Scientist: The target is Endoribonuclease L-PSP from Geoglobus acetivorans.
Target sequence: MKRINSEDVPKAGPYSHAVEAGKLIFLSGQIPPDDVKNAEFEEKVEKTLKNVGKILASAGADFSQVVKVTVYLRDVSKFGRFNEIYRQYFPHEPARSVVEVSALPKDAELMIEVIALKED
Starting binder: SEKRRRVAEELIERLVALLKEYMGGYENKEEAIEMAIGIVRFAMSRIDELRDLRILLRSQMRYLASKVDDPELRKELRRRLYEAIDEVLEKLR

Predicted starting complex, target first:
């Protein structure tokens, strides 16, 4: 098991940004960073995905290797707006779950969790 | 800006040429080309930081390269797509 942390993504707790186990890479759920906490929903989604990308890069992977995405939304009525940005990052259509939750850490509007494969 | 527009156009030209070269005869060639154009336009209009731009563009070109069946040609196409991205984006520095 290999622990992976990106120098460019904040880490605020007792976890790794990602853990590599065999051929799978498990990323910790990412919430919008503090510098966009007052921004529009779309900017929060974009910054969250950019941080996911940086963690993937630190693991030697990229978005095209993602096989499962789990999306936690405080407000599922924003699902369509989420999708407009999401589709640009995941045109390969990995498996996905989207759920509405009553709360997230730091009162975040969303959290994105991914599992990737190390190999094509 | 005009500089980013020129970079986007050059990038599209180079990526599309590579896709045409390696995906001749593939049913999904035109879809791949349309996707490449779309992602370059999206990324160049939305992403300012070069590292984030490179991450997204290389990710999507790796996906498009995966559509090539021959493993050696697939690896070669991926490498050439990455090189084009790196070379063209360097002009934004």
């Amino acid at each position: 098991m290999k622990r992976i942390n990106s120098e460019d993504v904040p880490k605020a707790g007792p976890y790794s940004h990602a853990v590599e186990a065999g051929k799978l890479i498990f990323l910790s759920g990412q919430i919008p960073p503090d510098d966009v906490k007052n921004a529009e929903f779309e900017e929060k989604v974009e910054k969250t995905l950019k941080n996911v990308g940086k963690i993937l890069a630190s693991a030697g992977a990229d978005f095209s290797q993602v096989v499962k995405v789990t999306v936690y939304l405080r407000d599922v009525s924003k699902f369509g707006r989420f999708n407009e940005i999401y589709r640009q990052y995941f045109p390969h259509e990995p498996a996905r779950s989207v759920v509405e939750v009553s709360a997230l850490p730091k009162d975040a509007e969303l959290m994105i969790e991914v599992i990737a494969l190390k190999e094509d | 800006s005009e500089k980013r527009r020129r970079v986007a156009e050059e990038l599209i030209e180079r990526l599309v040429a590579l896709l045409k070269e390696y995906m001749g005869g593939y049913e999904n060639k035109e879809e791949a080309i349309e996707m490449a154009i779309g992602i370059v336009r999206f990324a160049m209009s939305r992403i300012d930081e070069l590292r984030d731009l490179r991450i997204l563009l290389r990710s999507q070109m790796r996906y498009l390269a995966s559509k090539v069946d021959d493993p050696e040609l697939r690896k070669e196409l991926r490498r050439r797509l990455y090189e084009a991205i790196d070379e063209v984006l360097e002009k934004l520095r």
The structures and binding changes discussed here are what a computational model predicts, not what anyone has observed.

The first candidate combines Phe42Ile on the binder's helix 2 with Arg62Glu and Tyr63His on helix 3. In the starting design, Phe42 packs on the target's Gln88 and Tyr89. Arg62 forms salt bridges with target Asp62 and Asp120 and a hydrogen bond to Gln65, and Tyr63 lies against Pro91 and His92. Do these mutations favour or disfavour binding?

Colleague: They are predicted to disfavour it, by a wide margin. The model finds no reliable placement for this binder, so no new contacts can be read. One likely factor is charge, since Glu62 would bring a negative side chain towards two target acids. The mutations came together, so the blame can't be divided. The starting design remains the current lead.

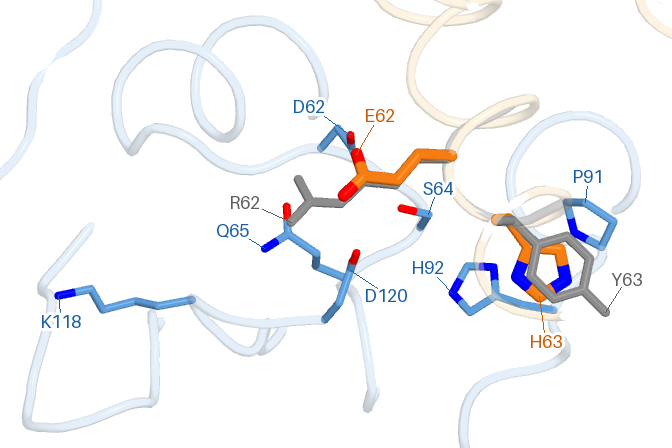
Close-up of Tyr63His and Arg62Glu laid onto the earlier design's pose, with the old side chains gray, the new ones orange and target residues including Asp62, Asp120, Pro91 and His92 blue. Each close-up shows one of several predicted models, with close polar atoms joined by dashes; the description keeps to bonds found in a majority of the models.

Scientist: The second candidate changes Ile47Ala and Glu49Asp in the loop after helix 2, and Arg51Leu at the start of helix 3. Ile47 packs on target Lys50, Glu49 pairs with Lys54, and Arg51 pairs with Asp8. Is it correct to say that this variant outperforms the current lead?

Colleague: Incorrect; predicted performance is on par, so the lead stays. Ala47 only grazes Lys50, and Asp49 has no steady partner. Leu51 gives up Asp8 and packs on Lys54 instead. Elsewhere, the binder's Asp48 gains salt bridges with target Lys47 and Lys50, and the backbone of Arg46 hydrogen-bonds to Lys50. The new contacts may offset the lost ones.

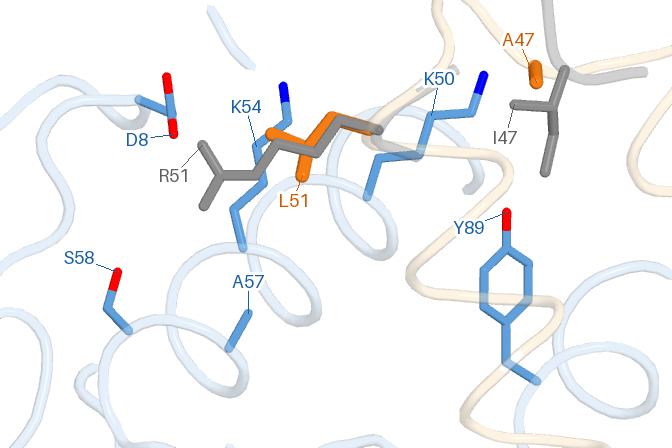
Close-up of Arg51Leu and Ile47Ala, with target residues including Asp8, Lys50 and Lys54.

Scientist: Now Phe42Val, Ile47Lys, Asp52Glu and Ser59Gly, again on the starting design. Phe42 and Ile47 have the contacts already described. Asp52, on helix 3, packs on target Lys50 and pairs with Lys54. Ser59, further along that helix, packs on Asp62 and Phe63 and hydrogen-bonds to the backbone of Phe63. Should we expect the binder to improve?

Colleague: No, expect a large decline. The model gives no dependable pose, so the replacements' contacts are unknown. Lys47 would bring a positive charge towards target Lys50, which probably doesn't help, but four mutations are mixed here. The lead is unchanged.

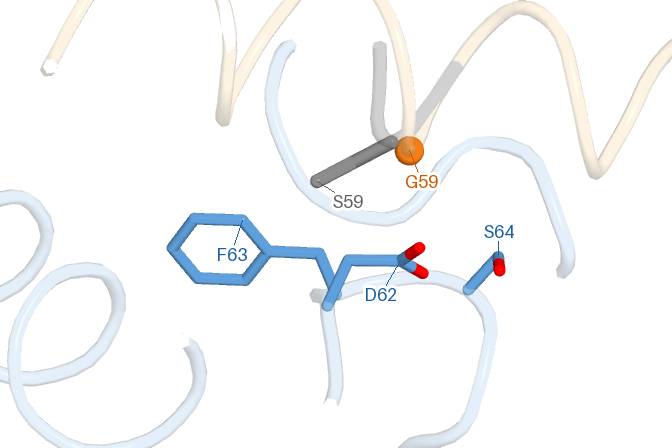
Close-up of Ser59Gly, with target residues Asp62, Phe63 and Ser64.

Scientist: Next come Ile39Gln on helix 2, Leu64Gln on helix 3 and Ala84Val on helix 4. Ile39 packs on target Gln88, while Leu64 and Ala84 have no steady target contact. Is this variant a weaker or stronger partner?

Colleague: Stronger, by prediction, and it becomes the current lead with all three mutations carried forward. The contacts don't explain why. Gln39 only brushes Pro91, and positions 64 and 84 still touch nothing steadily. The binder's Leu56 now also packs on Phe63, yet Gln60 loses its hydrogen bonds to the backbone of Gln88 and Tyr89 and its contact with Pro91.

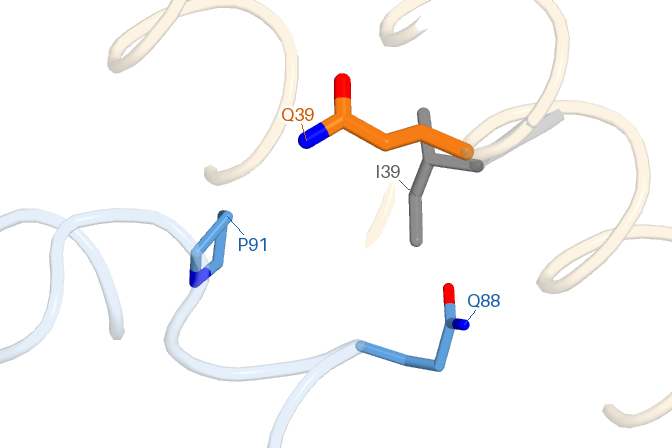
Close-up of Ile39Gln, with target residues Gln88 and Pro91.

Scientist: On that lead, a candidate takes Ile47Glu, Gln60Lys, Glu76Arg and Arg78Lys. Ile47 packs on target Lys50, Gln60 lightly meets Gln88, Glu76 on helix 4 has no steady contact, and Arg78 on the same helix pairs with Glu119. Does this weaken or strengthen the grip on the target?

Colleague: It is predicted to weaken it greatly, and the lead stands. No trustworthy pose emerges. Simple charge matching doesn't account for the result: Glu47 would face a lysine, and Lys78 keeps Arg78's positive charge. The cause stays open.

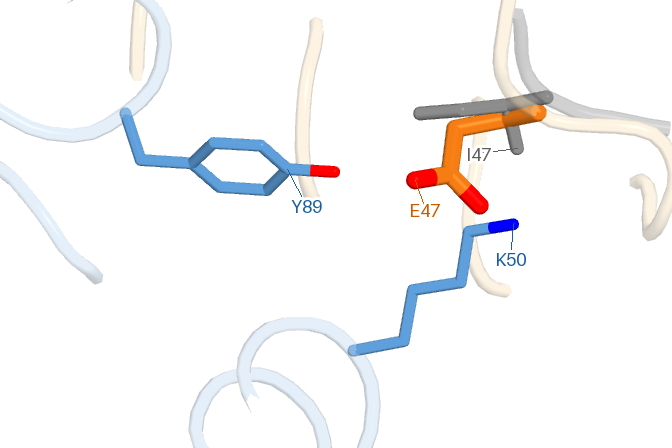
Close-up of Ile47Glu laid onto the earlier design's pose, with target residues Lys50 and Tyr89.

Scientist: Then Phe42Lys, Arg46Tyr and Ser59Asp. Phe42 still packs on target Gln88 and Tyr89, Arg46 on helix 2 pairs with Glu46, and Ser59 packs on Asp62 and Phe63. How does this candidate compare with the current lead?

Colleague: It probably underperforms, and by a lot, so the lead is kept. The model can't place it with confidence. Asp59 would set a negative charge beside target Asp62, a plausible source of repulsion, though the other two mutations may matter as much.

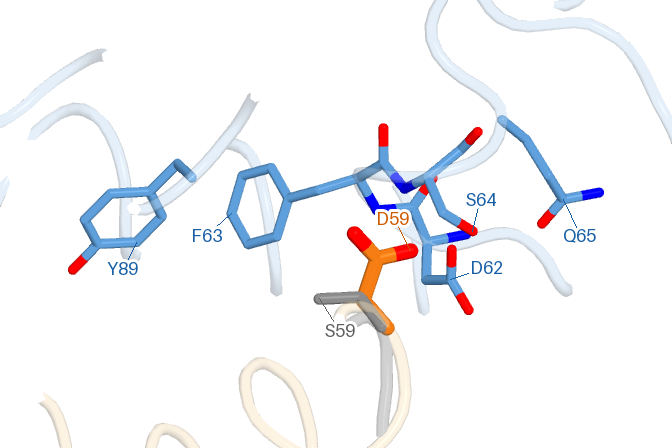
Close-up of Ser59Asp laid onto the earlier design's pose, with target residues including Asp62 and Phe63.

Scientist: Consider Arg46Gln, Arg51Lys and Tyr82Phe. Arg46 pairs with target Glu46, Arg51 with Asp8, and Tyr82 on helix 4 lightly touches Asp62. Does the set favour or disfavour binding?

Colleague: It is predicted to disfavour it, plainly but not drastically. The lead doesn't change. Lys51 keeps the salt bridge with Asp8, whereas Gln46 merely skims Glu46 and Lys50, and Phe82 has no steady contact. The binder's Arg62 additionally packs on Ser64. Losing the positive charge at position 46 is a reasonable suspect, but not an isolated one.

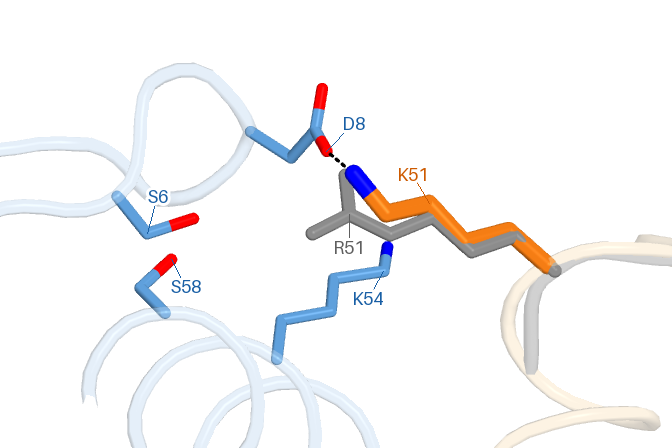
Close-up of Arg51Lys, with target residues including Asp8 and Lys54.

Scientist: Another candidate joins Phe42Ile and Arg51Lys with Arg62Tyr. Phe42 and Arg51 hold the partners just described, and Arg62 now pairs with target Asp62 and Glu119 while packing on Gln65. Is it correct that this one outperforms the lead?

Colleague: Incorrect; it is predicted to fall far short, and the lead remains. There is no settled pose to read. Tyr62 is aromatic but carries no positive charge for the surrounding acids, which may contribute. Phe42Ile is present too, so the loss can't be pinned on either.

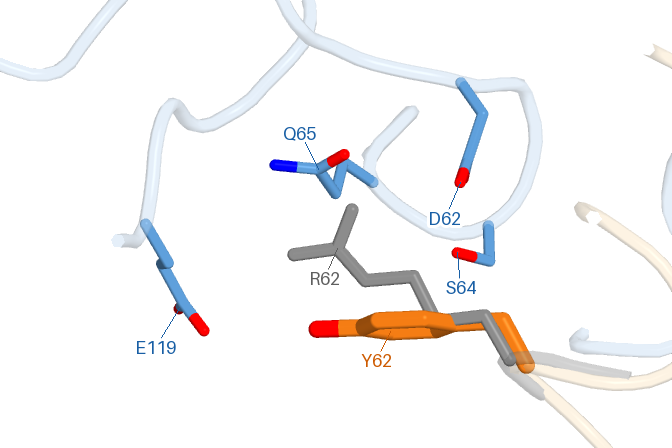
Close-up of Arg62Tyr, with target residues Asp62, Ser64, Gln65 and Glu119.

Scientist: What about Arg46Trp, Arg51Glu and Tyr63Arg? The two arginines pair with target Glu46 and Asp8, and Tyr63 packs on Pro91 and His92. Should we expect an improvement?

Colleague: No, the prediction is a severe decline, and the lead holds. The modelled complex is too uncertain to show new contacts. Glu51 would present a negative charge to Asp8, probably unfavourably, but all three positions touched the target beforehand and any could be involved.

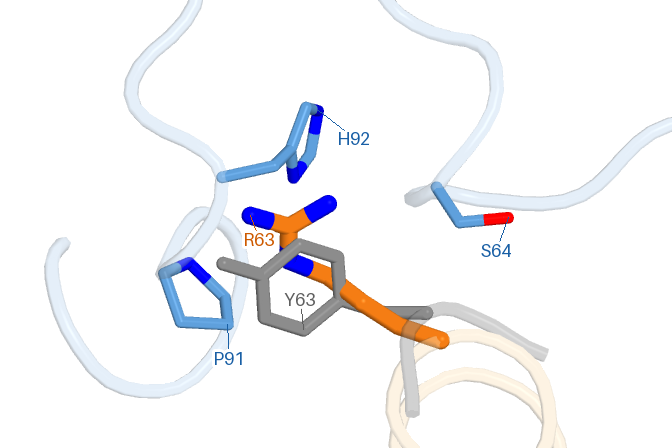
Close-up of Tyr63Arg, with target residues Ser64, Pro91 and His92.

Scientist: Now Arg46Lys, Arg51Ala and Arg78Glu, three arginines that pair with target Glu46, Asp8 and Glu119 respectively. Is the result a weaker or stronger partner?

Colleague: Much weaker, it appears from the predictions, so the lead carries on. Here the contacts can be read. Lys46 packs on Glu46 but shows no salt bridge, and Ala51 and Glu78 have no steady contact. Gln60 gains a hydrogen bond to the backbone of Gln88, while Leu56 loses Phe63. The shared loss of charge pairing is the likeliest reason.

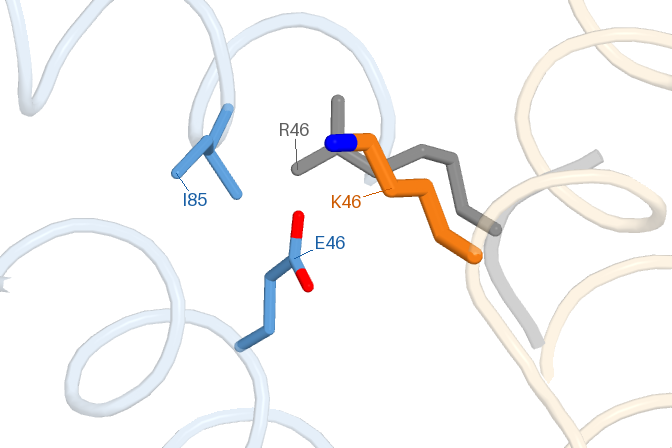
Close-up of Arg46Lys, with target residues Glu46 and Ile85.

Scientist: Next, three helix 3 mutations: Asp52Gln, Leu56Val and Arg58His. Asp52 packs on target Lys50 and pairs with Lys54, Leu56 packs on Phe63 and Tyr89, and Arg58 slightly touches Asp62. Does the grip weaken or strengthen?

Colleague: It is expected to weaken severely, and the lead is retained. The pose is unreliable, so the new contacts are unknown. Gln52 is neutral and can't form a salt bridge with Lys54, which may be part of the cause. The smaller Val56 may be another part.

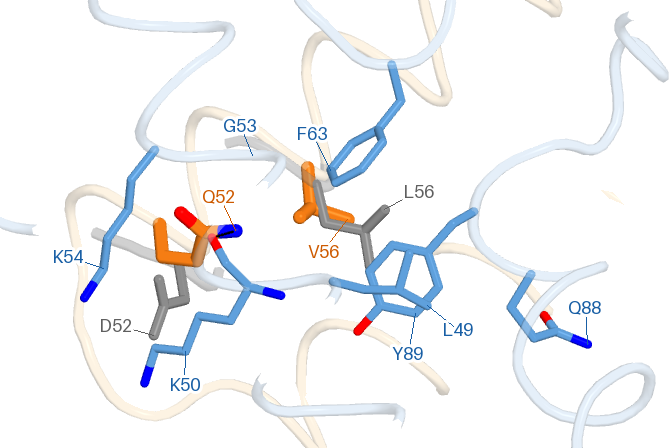
Close-up of Asp52Gln and Leu56Val, with target residues including Lys50, Lys54, Phe63 and Tyr89.

Scientist: A four-mutation candidate follows: Glu13Arg on helix 1, Arg51Glu, Arg78Lys and Tyr82Met. Glu13 has no steady contact, Arg51 pairs with target Asp8, Arg78 with Glu119, and Tyr82 just reaches Asp62. How does it compare with the lead?

Colleague: It probably underperforms, by a clear though not extreme margin. The lead is unaltered. Glu51 now sits near Asp8 with the same charge, an apparent liability. Arg13, Lys78 and Met82 show no steady contact, while Gln60 regains a hydrogen bond to the backbone of Gln88.

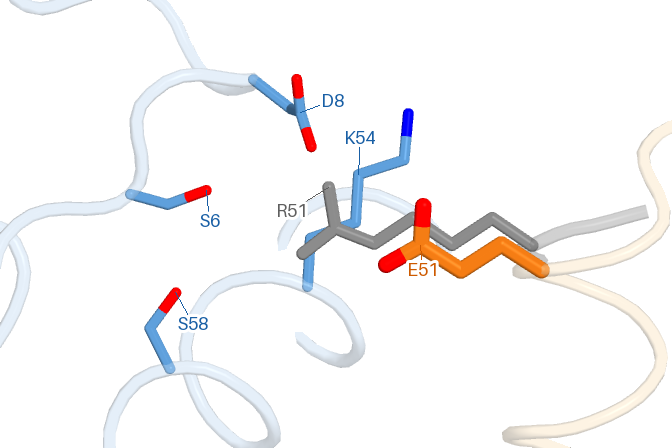
Close-up of Arg51Glu, with target residues including Asp8 and Lys54.

Scientist: Then Phe42Met, Arg51Asn and Leu56Gly. Phe42 packs on target Gln88 and Tyr89, Arg51 pairs with Asp8, and Leu56 packs on Phe63 and Tyr89. Favourable or unfavourable for binding?

Colleague: Strongly unfavourable, according to the predictions, and the lead survives. The model commits to no pose. Gly56 has no side chain to cover Phe63 and Tyr89, so lost packing is a fair inference, shared with the other two mutations.

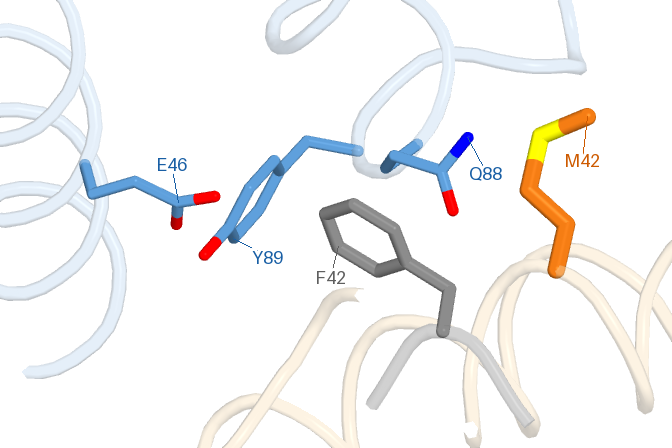
Close-up of Phe42Met, with target residues Glu46, Gln88 and Tyr89.

Scientist: Ile47Ala and Arg51Leu return, this time with Gln60Phe. Ile47 packs on target Lys50, Arg51 pairs with Asp8, and Gln60 has slight contact with Gln88. Does this variant outperform the lead?

Colleague: Correct; it is predicted to do better, and it becomes the current lead, carrying all three mutations. Phe60 packs on Gln88, Leu51 packs on Asp8 and Lys54, and Ala47 barely reaches Lys50. Arg62 and Arg78 both gain salt bridges with Asp120, and the backbone of Arg46 hydrogen-bonds to Lys50. The larger, aromatic Phe60 may help by covering more surface, but no variant tests it alone.

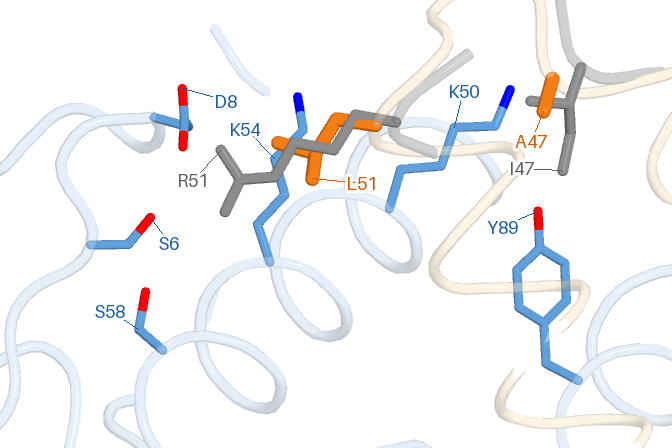
Close-up of Arg51Leu and Ile47Ala, with target residues including Asp8, Lys50 and Lys54.

Scientist: On this new lead, take Met23Ile on helix 1, Met35Lys and Met44Phe on helix 2, and Arg54Trp on helix 3. None of the four original residues has a steady target contact. Should we expect improvement?

Colleague: Yes, improvement is predicted, and this candidate is now the current lead with all four mutations kept. Lys35 only skims Pro91, and the other three remain without steady contact. Asp48, itself unmutated, gains salt bridges with target Lys47 and Lys50. How the mutations bring that about isn't clear from the contacts.

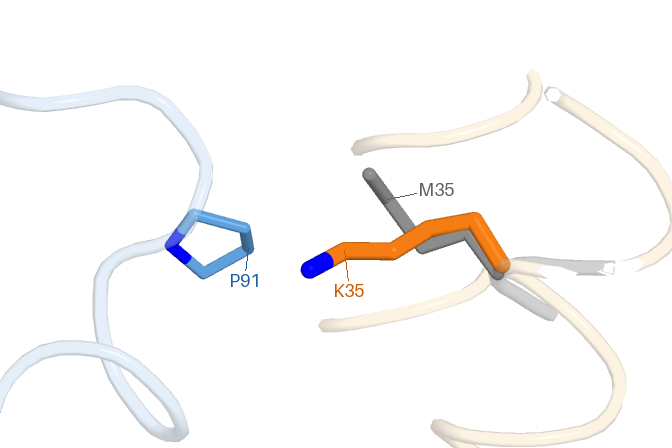
Close-up of Met35Lys, with target residue Pro91.

Scientist: Now Phe42Ile, Arg46Trp and Asp48Ser. Phe42 packs on target Gln88 and Tyr89. Arg46 packs on and pairs with Glu46, and its backbone hydrogen-bonds to Lys50. Asp48, in the loop, pairs with Lys47 and Lys50. Weaker or stronger partner?

Colleague: Far weaker, it appears from the predictions, and the lead stays put. No credible pose results. Ser48 lacks the negative charge that met two lysines, a probable cost, but the other two contact residues changed with it.

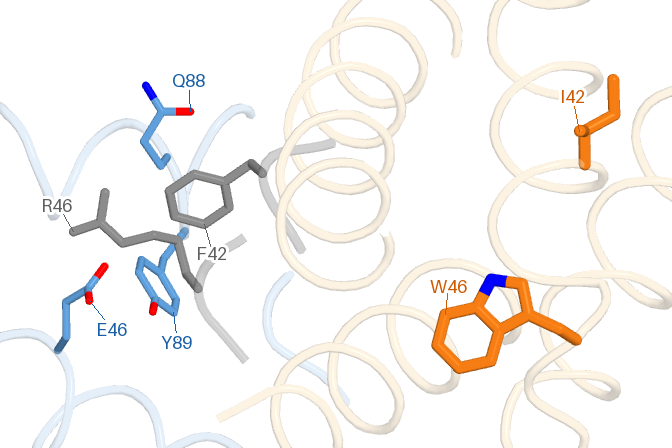
Close-up of Arg46Trp and Phe42Ile laid onto the earlier design's pose, with target residues Glu46, Gln88 and Tyr89.

Scientist: And Lys35Phe, Phe42His and Asp52Gln? Lys35 barely meets target Pro91, Phe42 packs on Gln88 and Tyr89, and Asp52 packs on Lys50 and pairs with Lys54. Does the grip weaken or strengthen?

Colleague: It is predicted to weaken drastically, so the lead is kept. Phe35 and His42 have no steady contact. Gln52 hydrogen-bonds to the backbone of Arg87 and packs on Gln88 and Pro91, away from the lysines, and Leu51 loses Lys54. Giving up the charge pairing at position 52 probably hurts, alongside the lost packing of Phe42.

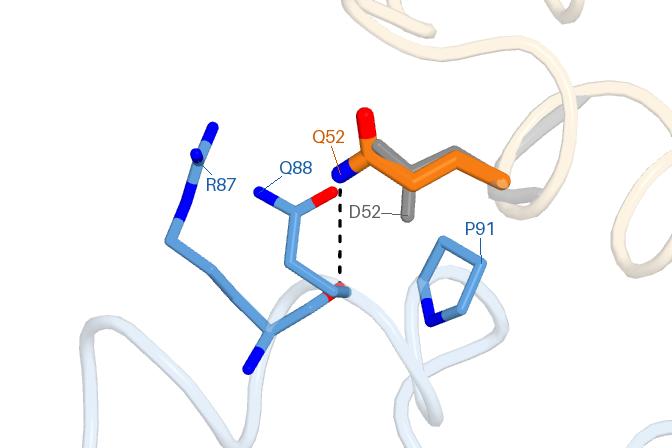
Close-up of Asp52Gln, with the old binder laid onto the new pose and target residues Arg87, Gln88 and Pro91.

Scientist: Which design ends up best overall?

Colleague: The one carrying Met23Ile, Met35Lys, Met44Phe and Arg54Trp on top of the two earlier sets of gains. It is predicted to bind far better than the starting design.
Final binder: SEKRRRVAEELIERLVALLKEYIGGYENKEEAIEKAIGQVRFAFSRADELLDLWILLRSFMRYQASKVDDPELRKELRRRLYEVIDEVLEKLR

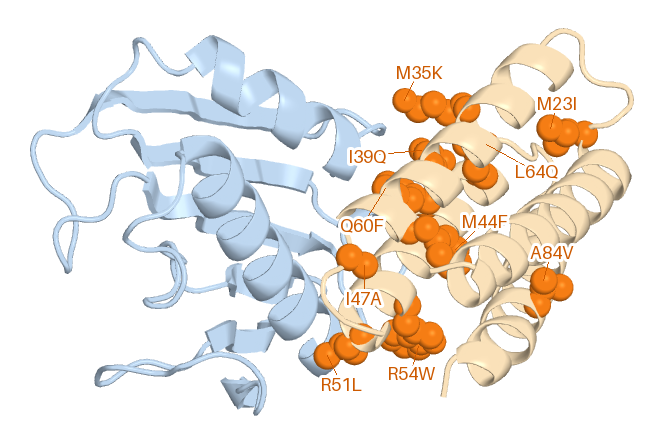
The whole final complex, with the target pale blue, the binder pale orange and the side chains that differ from the start shown as orange spheres.

Scientist: What does this target want from a binder?

Colleague: The predictions favour an aromatic, greasy side chain at position 42, against Gln88 and Tyr89. Ile, Val, Lys, Met and His all appeared in much poorer candidates, though never alone. They also favour keeping Leu56 on Phe63 and Tyr89, and Tyr63 on Pro91 and His92. Ile55, never varied, packs among Gly53, Lys54, Ala57 and Phe63. Ser59 fits beside Asp62 and Phe63, and neither Gly nor Asp fared well there. Phe60 looks promising, with the caveat that it arrived in company.

Charge should be matched. Acids at 48, 49 and 52 face target lysines, while arginines at 46, 62 and 78 face target acids. Asp49 was tolerated in one mixed set, and Lys for Arg at 46 or 78 appeared only in losing sets. Position 51 is more flexible: Leu appears in the best design, while Glu puts like charge near Asp8. At 47, small Ala is compatible with gains, whereas Lys and Glu came with steep losses.

So the predictions favour preserving the aromatic and charged contacts, and avoiding acids near Asp8, Asp62 and Glu119. Some gains came with mutations that barely touch the target, and those remain unexplained.